# Mutating a nanobody against a ferritin-like diiron protein

The nanobody covered a largely helical surface of a bacterial ferritin-like diiron domain-containing protein, where acidic side chains lay among leucines and valines. All structures and outcomes described here were computed, and none came from an assay.

Target sequence: MNDLRSKLERGWKRLHSVLDPKNQVEKQLLDALQQNYAEEQQVSEVLTKESERIPYAHLRKKLLDIAARERHHAELLAAKIHELGGSLPERATRSHDQREQGNFVTTLDLLELLQEEKEAYVDYLKAAHLAKEAGKTDLTGLLRQIAEEERRHRKELIEVLTKLNPLPTHS

Starting nanobody: QVQLQESGGGLVQAGGSLRLSCAASGNNSGFRRMGWYRQAPGKEREFVAGIVQEYPEYADSVKGRFTISRDNAKNTVYLQMNSLKPEDTAVYYCAARRKLRDPNYWGQGTQVTVSS

Folding the sequences together gives this model.
Amino acid sequence: MNDLRSKLERGWKRLHSVLDPKNQVEKQLLDALQQNYAEEQQVSEVLTKESERIPYAHLRKKLLDIAARERHHAELLAAKIHELGGSLPERATRSHDQREQGNFVTTLDLLELLQEEKEAYVDYLKAAHLAKEAGKTDLTGLLRQIAEEERRHRKELIEVLTKLNPLPTHS
Amino acid sequence: QVQLQESGGGLVQAGGSLRLSCAASGNNSGFRRMGWYRQAPGKEREFVAGIVQEYPEYADSVKGRFTISRDNAKNTVYLQMNSLKPEDTAVYYCAARRKLRDPNYWGQGTQVTVSS
């Protein structure tokens, strides 16, 4: 009797844990933070690399400043991921395809980044909503603040692209 | 599972035109960037044209002669090549990717030969 009752209680608790909407929200939140972290590192790496191909120092500095802020976002996210008991996702690194060498493709790469920054803004707002549903008020505020910084970074990227259009960065 | 299939290559006289097509199979993944590269014998592969959303970009050597376009409903990118020169002779490769950091998917290549 006690052993059967104990097994049924453990089974009931496990089922409630899996079906609990708050456990689902916290899992989705952790997944979102891990995704945001990986993307911040990716954007920082791409901005740093693309800045090396821009001949104008003030535009290069703008890209590097954005890259530094994206690295800072990644640091903040790493801390929050660890607080939630998660691990950092393995960094996805793409070797630059050597078959693309010898062409100026900077404008297309920055256009891809613009779309990724737009998606990042939306992704941070979704993560903030999950954090609010999980009752994590401080994290909600942080994620909303990061979302606004991503929106600002996108505007800065548009300004860089506008100034590059008449420039000889195209081959 | 994603495959890029190129078509439209061939032999053409200088001054002629060709239209390359590249269809992506393997289902409804939005490719953010699609484009064309080419490789002549003994040379490195070089960028020809690319398109992100509806914004095209061209290598200087083909501006005004080549036009890239895409049909998102068919997951297909096209390269209209006009005023072809012998220097345009190469294997033309289609490339596509979903995100900037993803590896490109590449087609198998299609030969374009422009005779004098």
């Amino acid at each position: 009797m006690n052993d059967l009752r104990s097994k049924l209680e453990r089974g009931w608790k496990r089922l409630h844990s899996v079906l609990d909407p708050k456990n689902q929200v916290e899992k989705q939140l952790l997944d979102a933070l891990q995704q945001n972290y990986a993307e911040e590192q990716q954007v920082s790496e791409v901005l740093t690399k693309e800045s090396e191909r821009i001949p104008y120092a003030h535009l290069r500095k703008k890209l590097l400043d954005i890259a530094a802020r994206e690295r800072h976002h990644a640091e903040l996210l790493a801390a929050k991921i660890h607080e939630l008991g998660g691990s950092l996702p393995e960094r996805a690194t793409r070797s630059h395809d050597q078959r693309e060498q010898g062409n100026f493709v900077t404008t297309l790469d920055l256009l891809e980044l613009l779309q990724e920054e737009k998606e990042a803004y939306v992704d941070y707002l979704k993560a903030a909503h999950l954090a609010k549903e999980a009752g994590k008020t401080d994290l909600t505020g942080l994620l909303r603040q990061i979302a606004e910084e991503e929106r600002r970074h996108r505007k800065e990227l548009i300004e860089v692209l506008t100034k590059l259009n008449p420039l000889p960065t195209h081959s | 599972q994603v495959q890029l299939q190129e078509s439209g290559g061939g032999l053409v006289q200088a001054g002629g035109s060709l239209r390359l097509s590249c269809a992506a199979s393997g289902n409804n993944s939005g490719f953010r960037r699609m484009g064309w590269y080419r490789q002549a014998p003994g040379k490195e592969r070089e960028f020809v044209a690319g398109i992100v959303q509806e914004y095209p970009e061209y290598a200087d050597s083909v501006k005004g002669r080549f036009t890239i376009s895409r049909d998102n409903a068919k997951n297909t990118v096209y390269l209209q090549m006009n005023s072809l020169k012998p220097e345009d002779t190469a294997v033309y490769y289609c490339a596509a990717r979903r995100k900037l950091r993803d590896p490109n998917y590449w087609g198998q290549g299609t030969q374009v030969t422009v005779s004098s």

Numbering runs sequentially along each chain, without an antibody scheme. At the start, the binder's R32, R33, R97 and K99 formed salt bridges with target carboxylates, while its F47, V52 and E57 lay against target L108. Each trial mutated the working design, the best found up to that point.

## Trial 1: L100N+R101L

The interface after L100N+R101L was plausibly about as stable as before. In CDR3, N100 gave up leucine's contact with target L113 but hydrogen-bonded to D109 and E112. L101 kept the contact with target Q42 and also reached E45, V46 and R94. Gains and losses may have cancelled, and the starting sequence remained the working design.

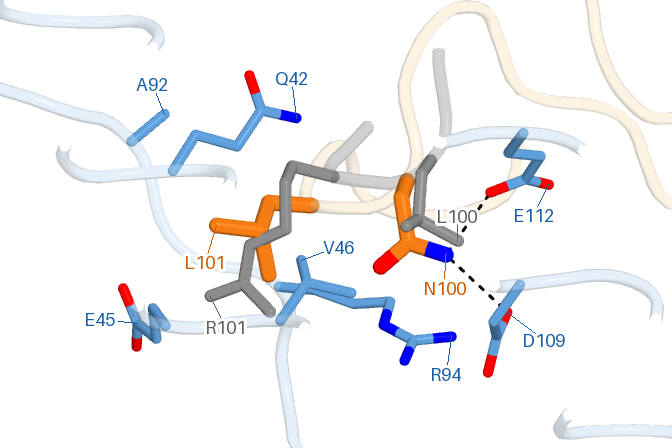
L100N+R101L near target V46, R94, D109 and E112, with old side chains gray, new ones orange and target residues blue. In every panel, a dashed line is a polar contact in that particular model; the text counts only contacts that most of the models share.

## Trial 2: K99R+R101F

Under K99R+R101F, the interface was predicted to become stronger. Lysine 99 had paired with target E39, whereas arginine, with its broader charged group, bridged both E39 and E116. F101 extended the old contact with target Q42 to V43 and E116. Either change could have helped, and both entered the working design.

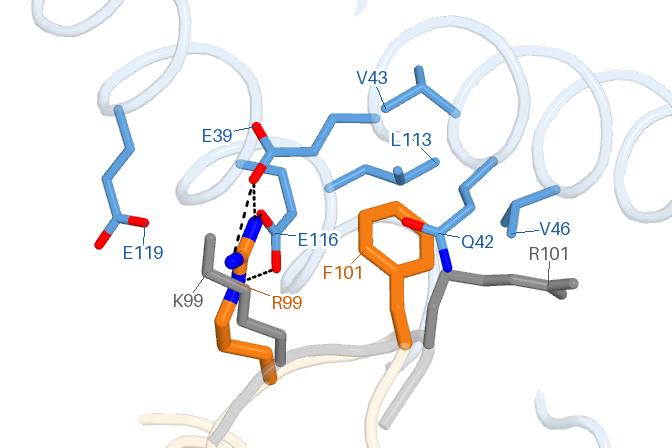
K99R+R101F beside target E39, Q42, V43 and E116.

## Trial 3: R32K+R99W

Next to the working design, the R32K+R99W variant was predicted to bind far worse. It could not be placed reliably on the target. R32, in CDR1, had paired with target E116 and E119, and R99 with E39 and E116. Lysine kept the charge with less reach, while tryptophan removed it. Both were discarded.

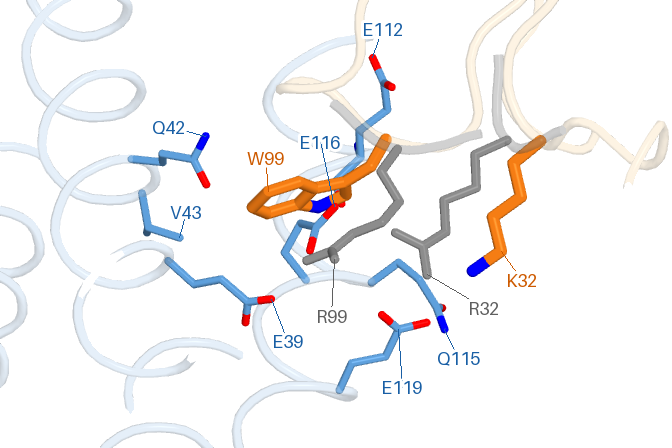
R32K+R99W laid onto the earlier pose, near target E39, E116 and E119.

## Trial 4: G50M+L100K

Had the binder adopted G50M+L100K, the expected result would have been a large loss of binding. No dependable binding mode emerged. Methionine may have crowded CDR2 where G50 had only grazed target L108. Lysine, despite the nearby acids, may have been a poor substitute for L100 against target V46 and L113.

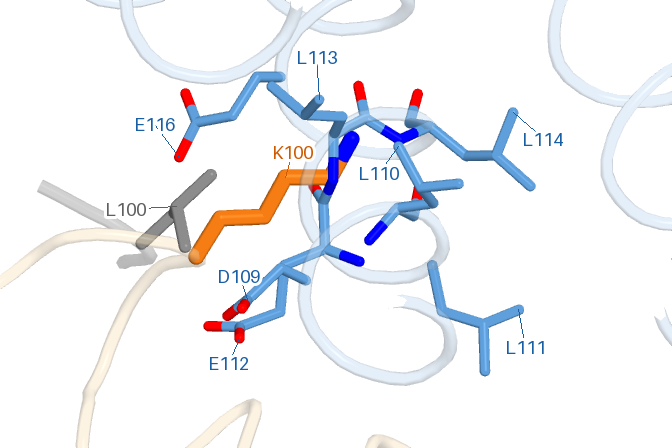
L100K laid onto the earlier pose, near target D109, E112 and L113.

## Trial 5: Y55I+R97S+F101H

The interface after Y55I+R97S+F101H was plausibly far less stable, and its geometry was uncertain. Serine could not replace R97's salt bridges to target E100, D109 and E112. The trial also altered Y55, which had rested on target L111, L167 and P168, and made the ring at 101 smaller and more polar, so no single cause could be assigned.

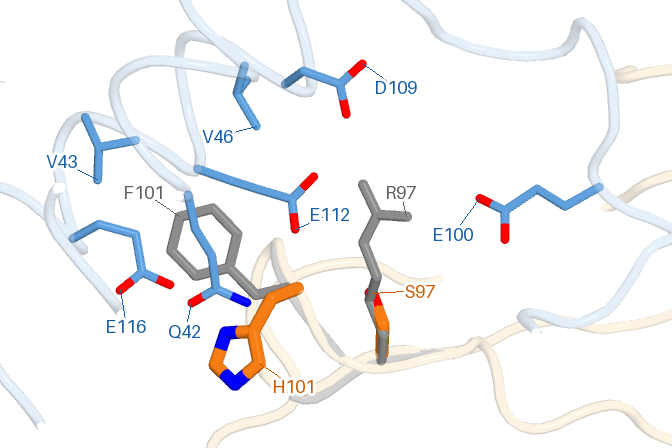
R97S+F101H laid onto the earlier pose, near target Q42, V43, D109 and E112.

## Trial 6: R32N+R99G

Under R32N+R99G, the modelled interface became weaker. N32 only brushed target E112 and Q115, and G99 scarcely reached E112 and E116. The salt bridges both arginines had made with target E39, E116 and E119 were gone, which probably explained the decline.

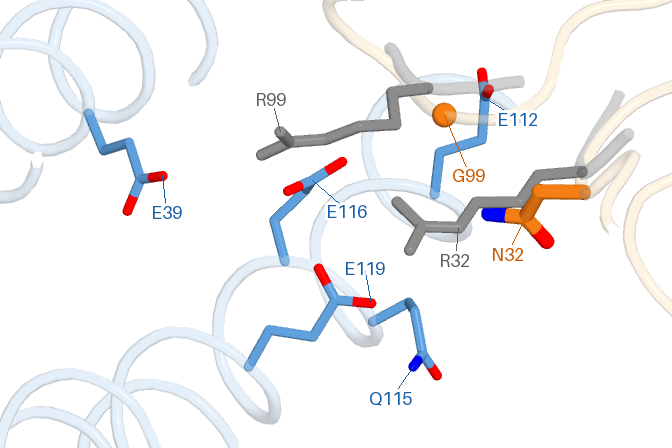
R32N+R99G facing target E39, E116 and E119.

## Trial 7: R32Y+E57K+F101W

Compared with the working design, R32Y+E57K+F101W was predicted to bind far worse. Y32 lay against target Q115 and E116 but could not form arginine's salt bridges. K57 kept glutamate's contacts and added target T107, W101 added E39, and binder Y55 lost target P168. The extra contacts may not have made up for the lost charge pairing.

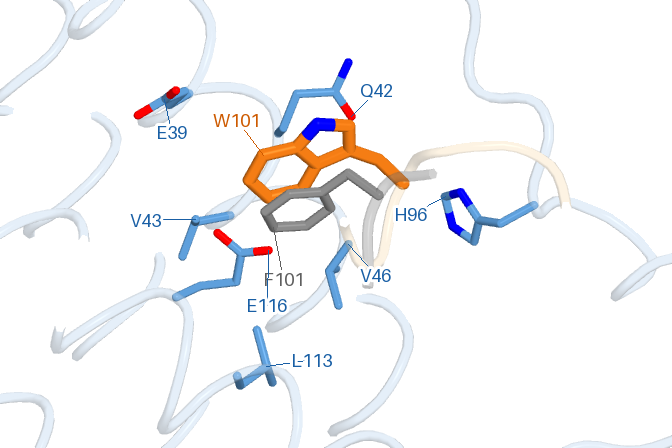
F101W beside target E39, Q42, V43 and E116.

## Trial 8: E57T+R99I

Adopting E57T+R99I would have brought a large predicted loss of binding, with no credible arrangement of the complex. Threonine shortened the CDR2 side chain that had lain along target V105 and L108. Isoleucine offered only hydrocarbon to target E39 and E116, which arginine had bridged.

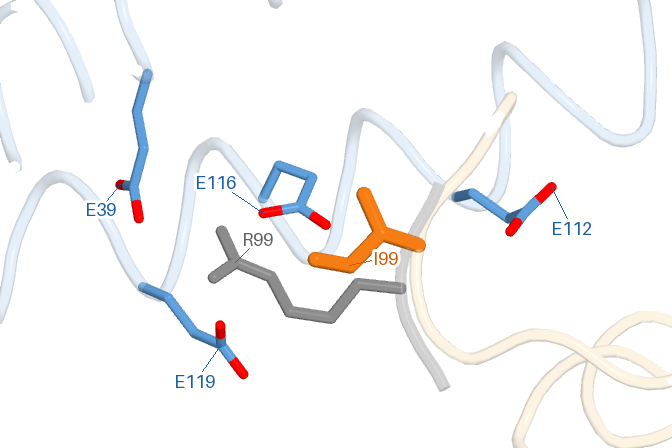
R99I laid onto the earlier pose, near target E39 and E116.

## Trial 9: G50S+R99H

The interface after G50S+R99H was plausibly far less stable, and the binder's position was unresolved. Serine added little bulk near target L108. Histidine, shorter than arginine and mostly uncharged at neutral pH, was unlikely to sustain the bridges to target E39 and E116.

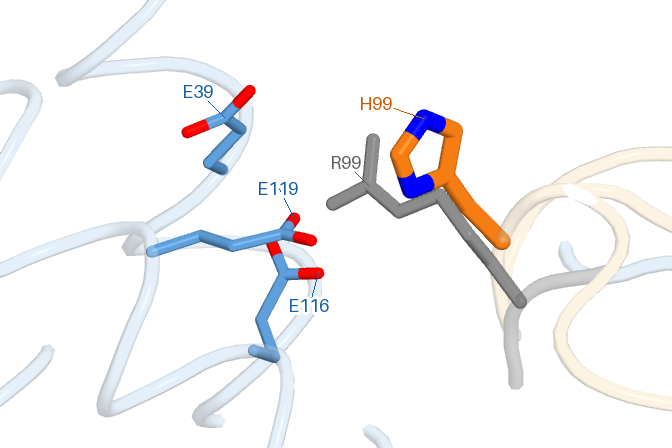
R99H near target E39, E116 and E119.

## Trial 10: E57Q+R99F

Under E57Q+R99F, the interface was expected to become much weaker. The variant found no convincing placement. Glutamine preserved the shape of E57, which had touched target V105 and L108, so the loss of R99's salt bridges seemed the likelier cause, although it was not tested alone.

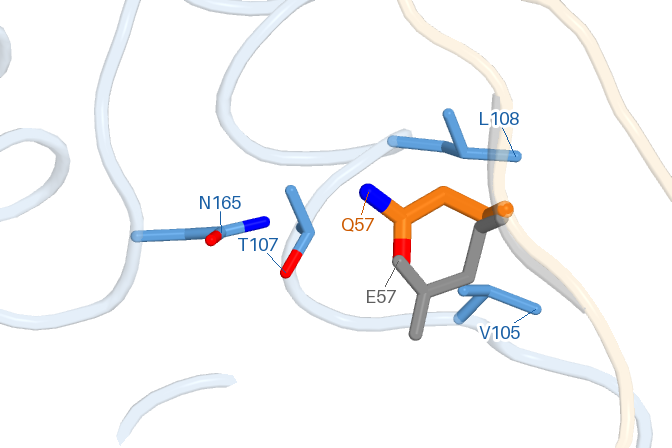
E57Q laid onto the earlier pose, near target V105, T107 and L108.

## Trial 11: G50F+R99N

Relative to the working design, G50F+R99N was predicted to bind far worse, again without a trustworthy structure. Phenylalanine put a large ring where glycine had sat near target L108. Asparagine was polar, but lacked the length and charge with which R99 had engaged target E39 and E116. The working design still carried only K99R+R101F.

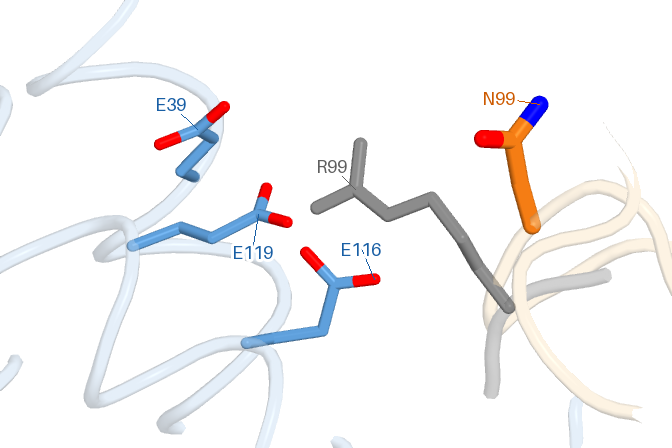
R99N near target E39, E116 and E119.

## Trial 12: I51V+L100V

With I51V+L100V, the computed result was an improvement in binding. V51, like isoleucine, made only glancing contact with target L108, and V100 kept leucine's partners, V46, D109, E112 and L113. Elsewhere, binder Y37 gained a hydrogen bond to target N103, and binder W106 lost target E100. The contacts did not clearly explain the gain. Both mutations joined the working design.

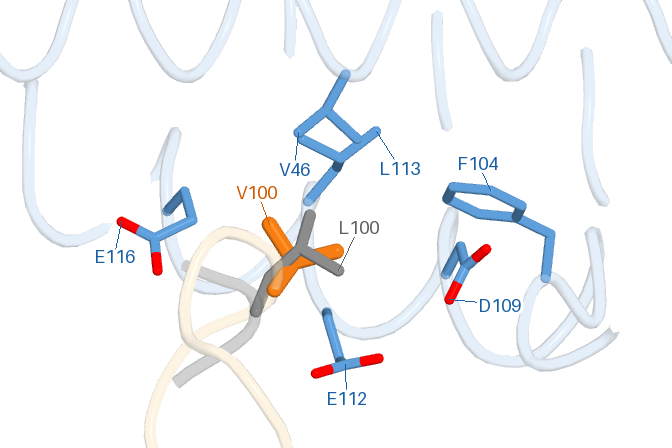
L100V among target V46, D109, E112 and L113.

## Trial 13: R33Y+R99F+V100I

The interface after R33Y+R99F+V100I was plausibly far less stable, and could not be modelled with confidence. R33, in CDR1, had paired with target D109 and E112 while lying against V105 and L108. Neutral rings at 33 and 99 ruled out the salt bridges at both positions, probably mattering more than the extra carbon at 100.

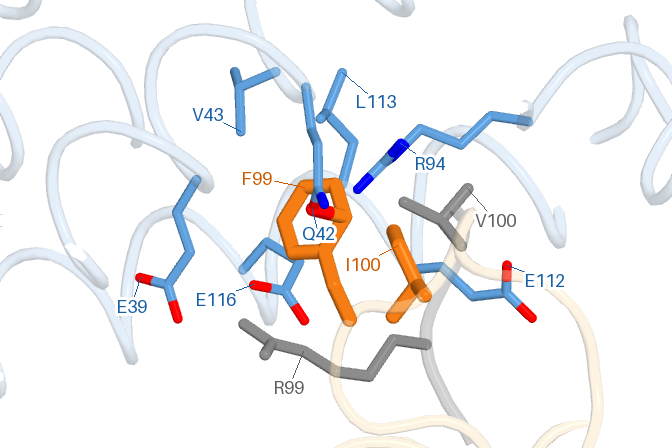
R99F+V100I near target E39, E112, L113 and E116.

## Trial 14: R33K+R97K+N104Q

Under R33K+R97K+N104Q, the predicted interface became much weaker. Both arginines had paired with target D109 and E112, but both lysines paired with E100 and D109 instead. Binder Q104 still hydrogen-bonded to target E100, while binder Y37 lost target N103. Positive charge alone was apparently not enough, perhaps because arginine's shape was needed to engage E112.

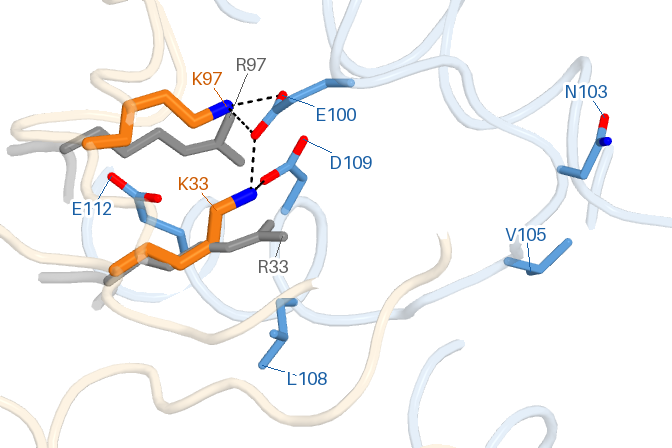
R33K+R97K near target E100, D109 and E112.

## Trial 15: Q53L+E57P+F101Y

Next to the working design, Q53L+E57P+F101Y was predicted to bind worse. L53 loosened glutamine's contact with target Q115. P57 kept target L108 and added F104, and Y101 added V43 to phenylalanine's contacts. The binder shifted, and its Y37 lost target N103. Proline may have reshaped CDR2, though its effect was not isolated.

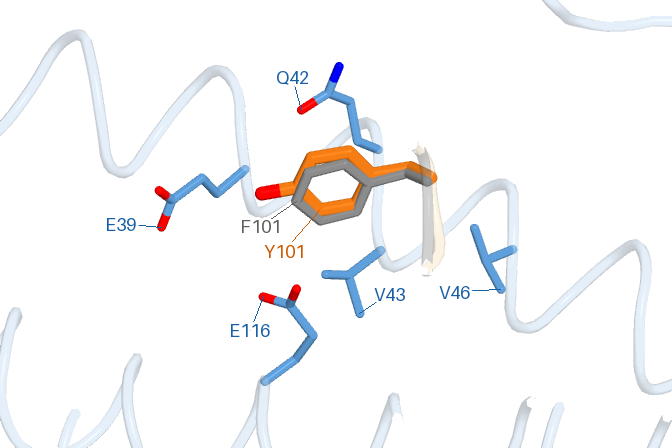
F101Y beside target Q42, V43 and E116.

## Trial 16: G50D+R97H+N104D

Had the binder taken on G50D+R97H+N104D, a large loss of binding would have been expected. It settled in a different pose, with D50 paired to target K118 and H97 hydrogen-bonded to E119 in place of R97's bridges to D109 and E112. D104 lost asparagine's backbone hydrogen bond to target E100. Adding acids while removing an arginine probably clashed with this acidic surface.

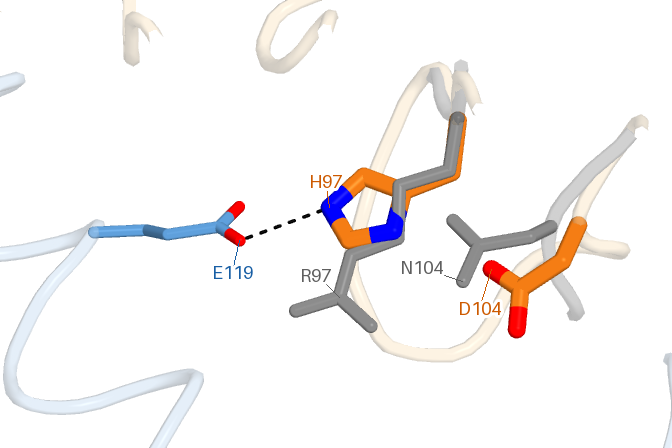
R97H+N104D near target E119, with the old binder laid onto the new pose.

## Trial 17: F101W+D102Q+N104F

The interface after F101W+D102Q+N104F was plausibly more stable. The larger W101 ring kept target Q42 and E116 and also covered E39. Position 102 made no lasting contact before or after, but glutamine removed a negative charge near an acidic target. Binder F104 only skimmed target E100, losing the backbone hydrogen bond. Tryptophan had also appeared in trial 7, which lacked R32, so its own contribution remained uncertain. All three mutations were kept.

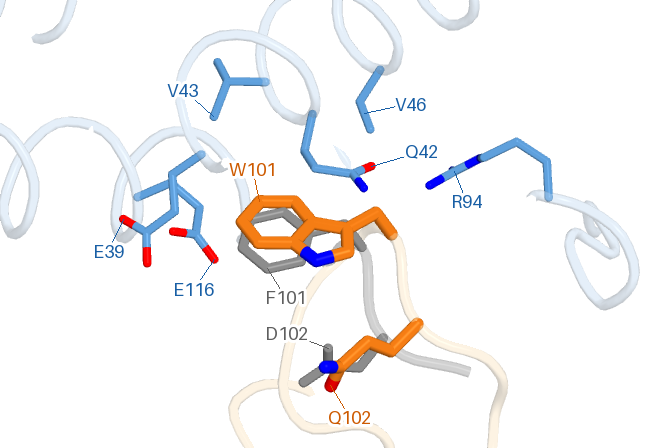
F101W+D102Q near target E39, Q42 and E116.

## The final design

The best design carried I51V+K99R+L100V+R101W+D102Q+N104F relative to the start. It was predicted to bind far better than the starting nanobody, with a confidently modelled interface.

Final nanobody: QVQLQESGGGLVQAGGSLRLSCAASGNNSGFRRMGWYRQAPGKEREFVAGVVQEYPEYADSVKGRFTISRDNAKNTVYLQMNSLKPEDTAVYYCAARRRVWQPFYWGQGTQVTVSS

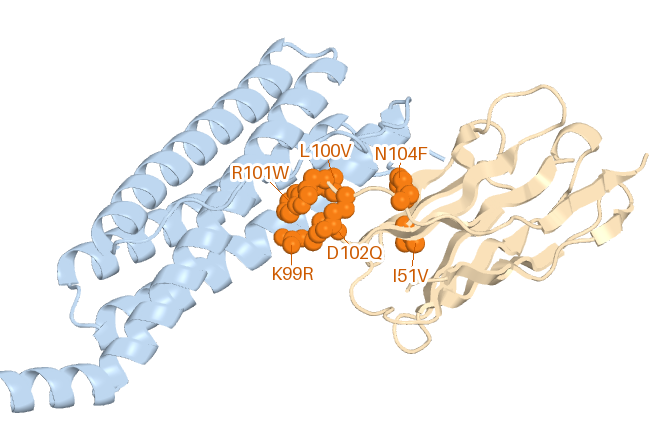
The final complex, with the target pale blue, the binder pale orange and side chains that differ from the start as orange spheres.

## What this target wants from a binder

The predictions favored arginine at binder positions 32, 33, 97 and 99. R33 and R97 paired with target D109 and E112, R32 with E116 and E119, and R99 with E39 and E116. Every variant that replaced one of these arginines fared worse, even with lysine, although each also carried other mutations.

Around these salt bridges, the favored design placed a compact hydrophobic residue at 100 against target V46 and L113, and a large aromatic residue at 101 beside Q42. Binder F47, V52, Y55 and E57 covered the target's L108 and L111 patch, and Q53 hydrogen-bonded to Q115.

The predictions argued against trading the arginines for neutral or shorter side chains, and probably against adding acids. Replacements of G50 or E57 appeared only in poorer variants, but always beside other plausible causes, so leaving them unchanged was the cautious choice.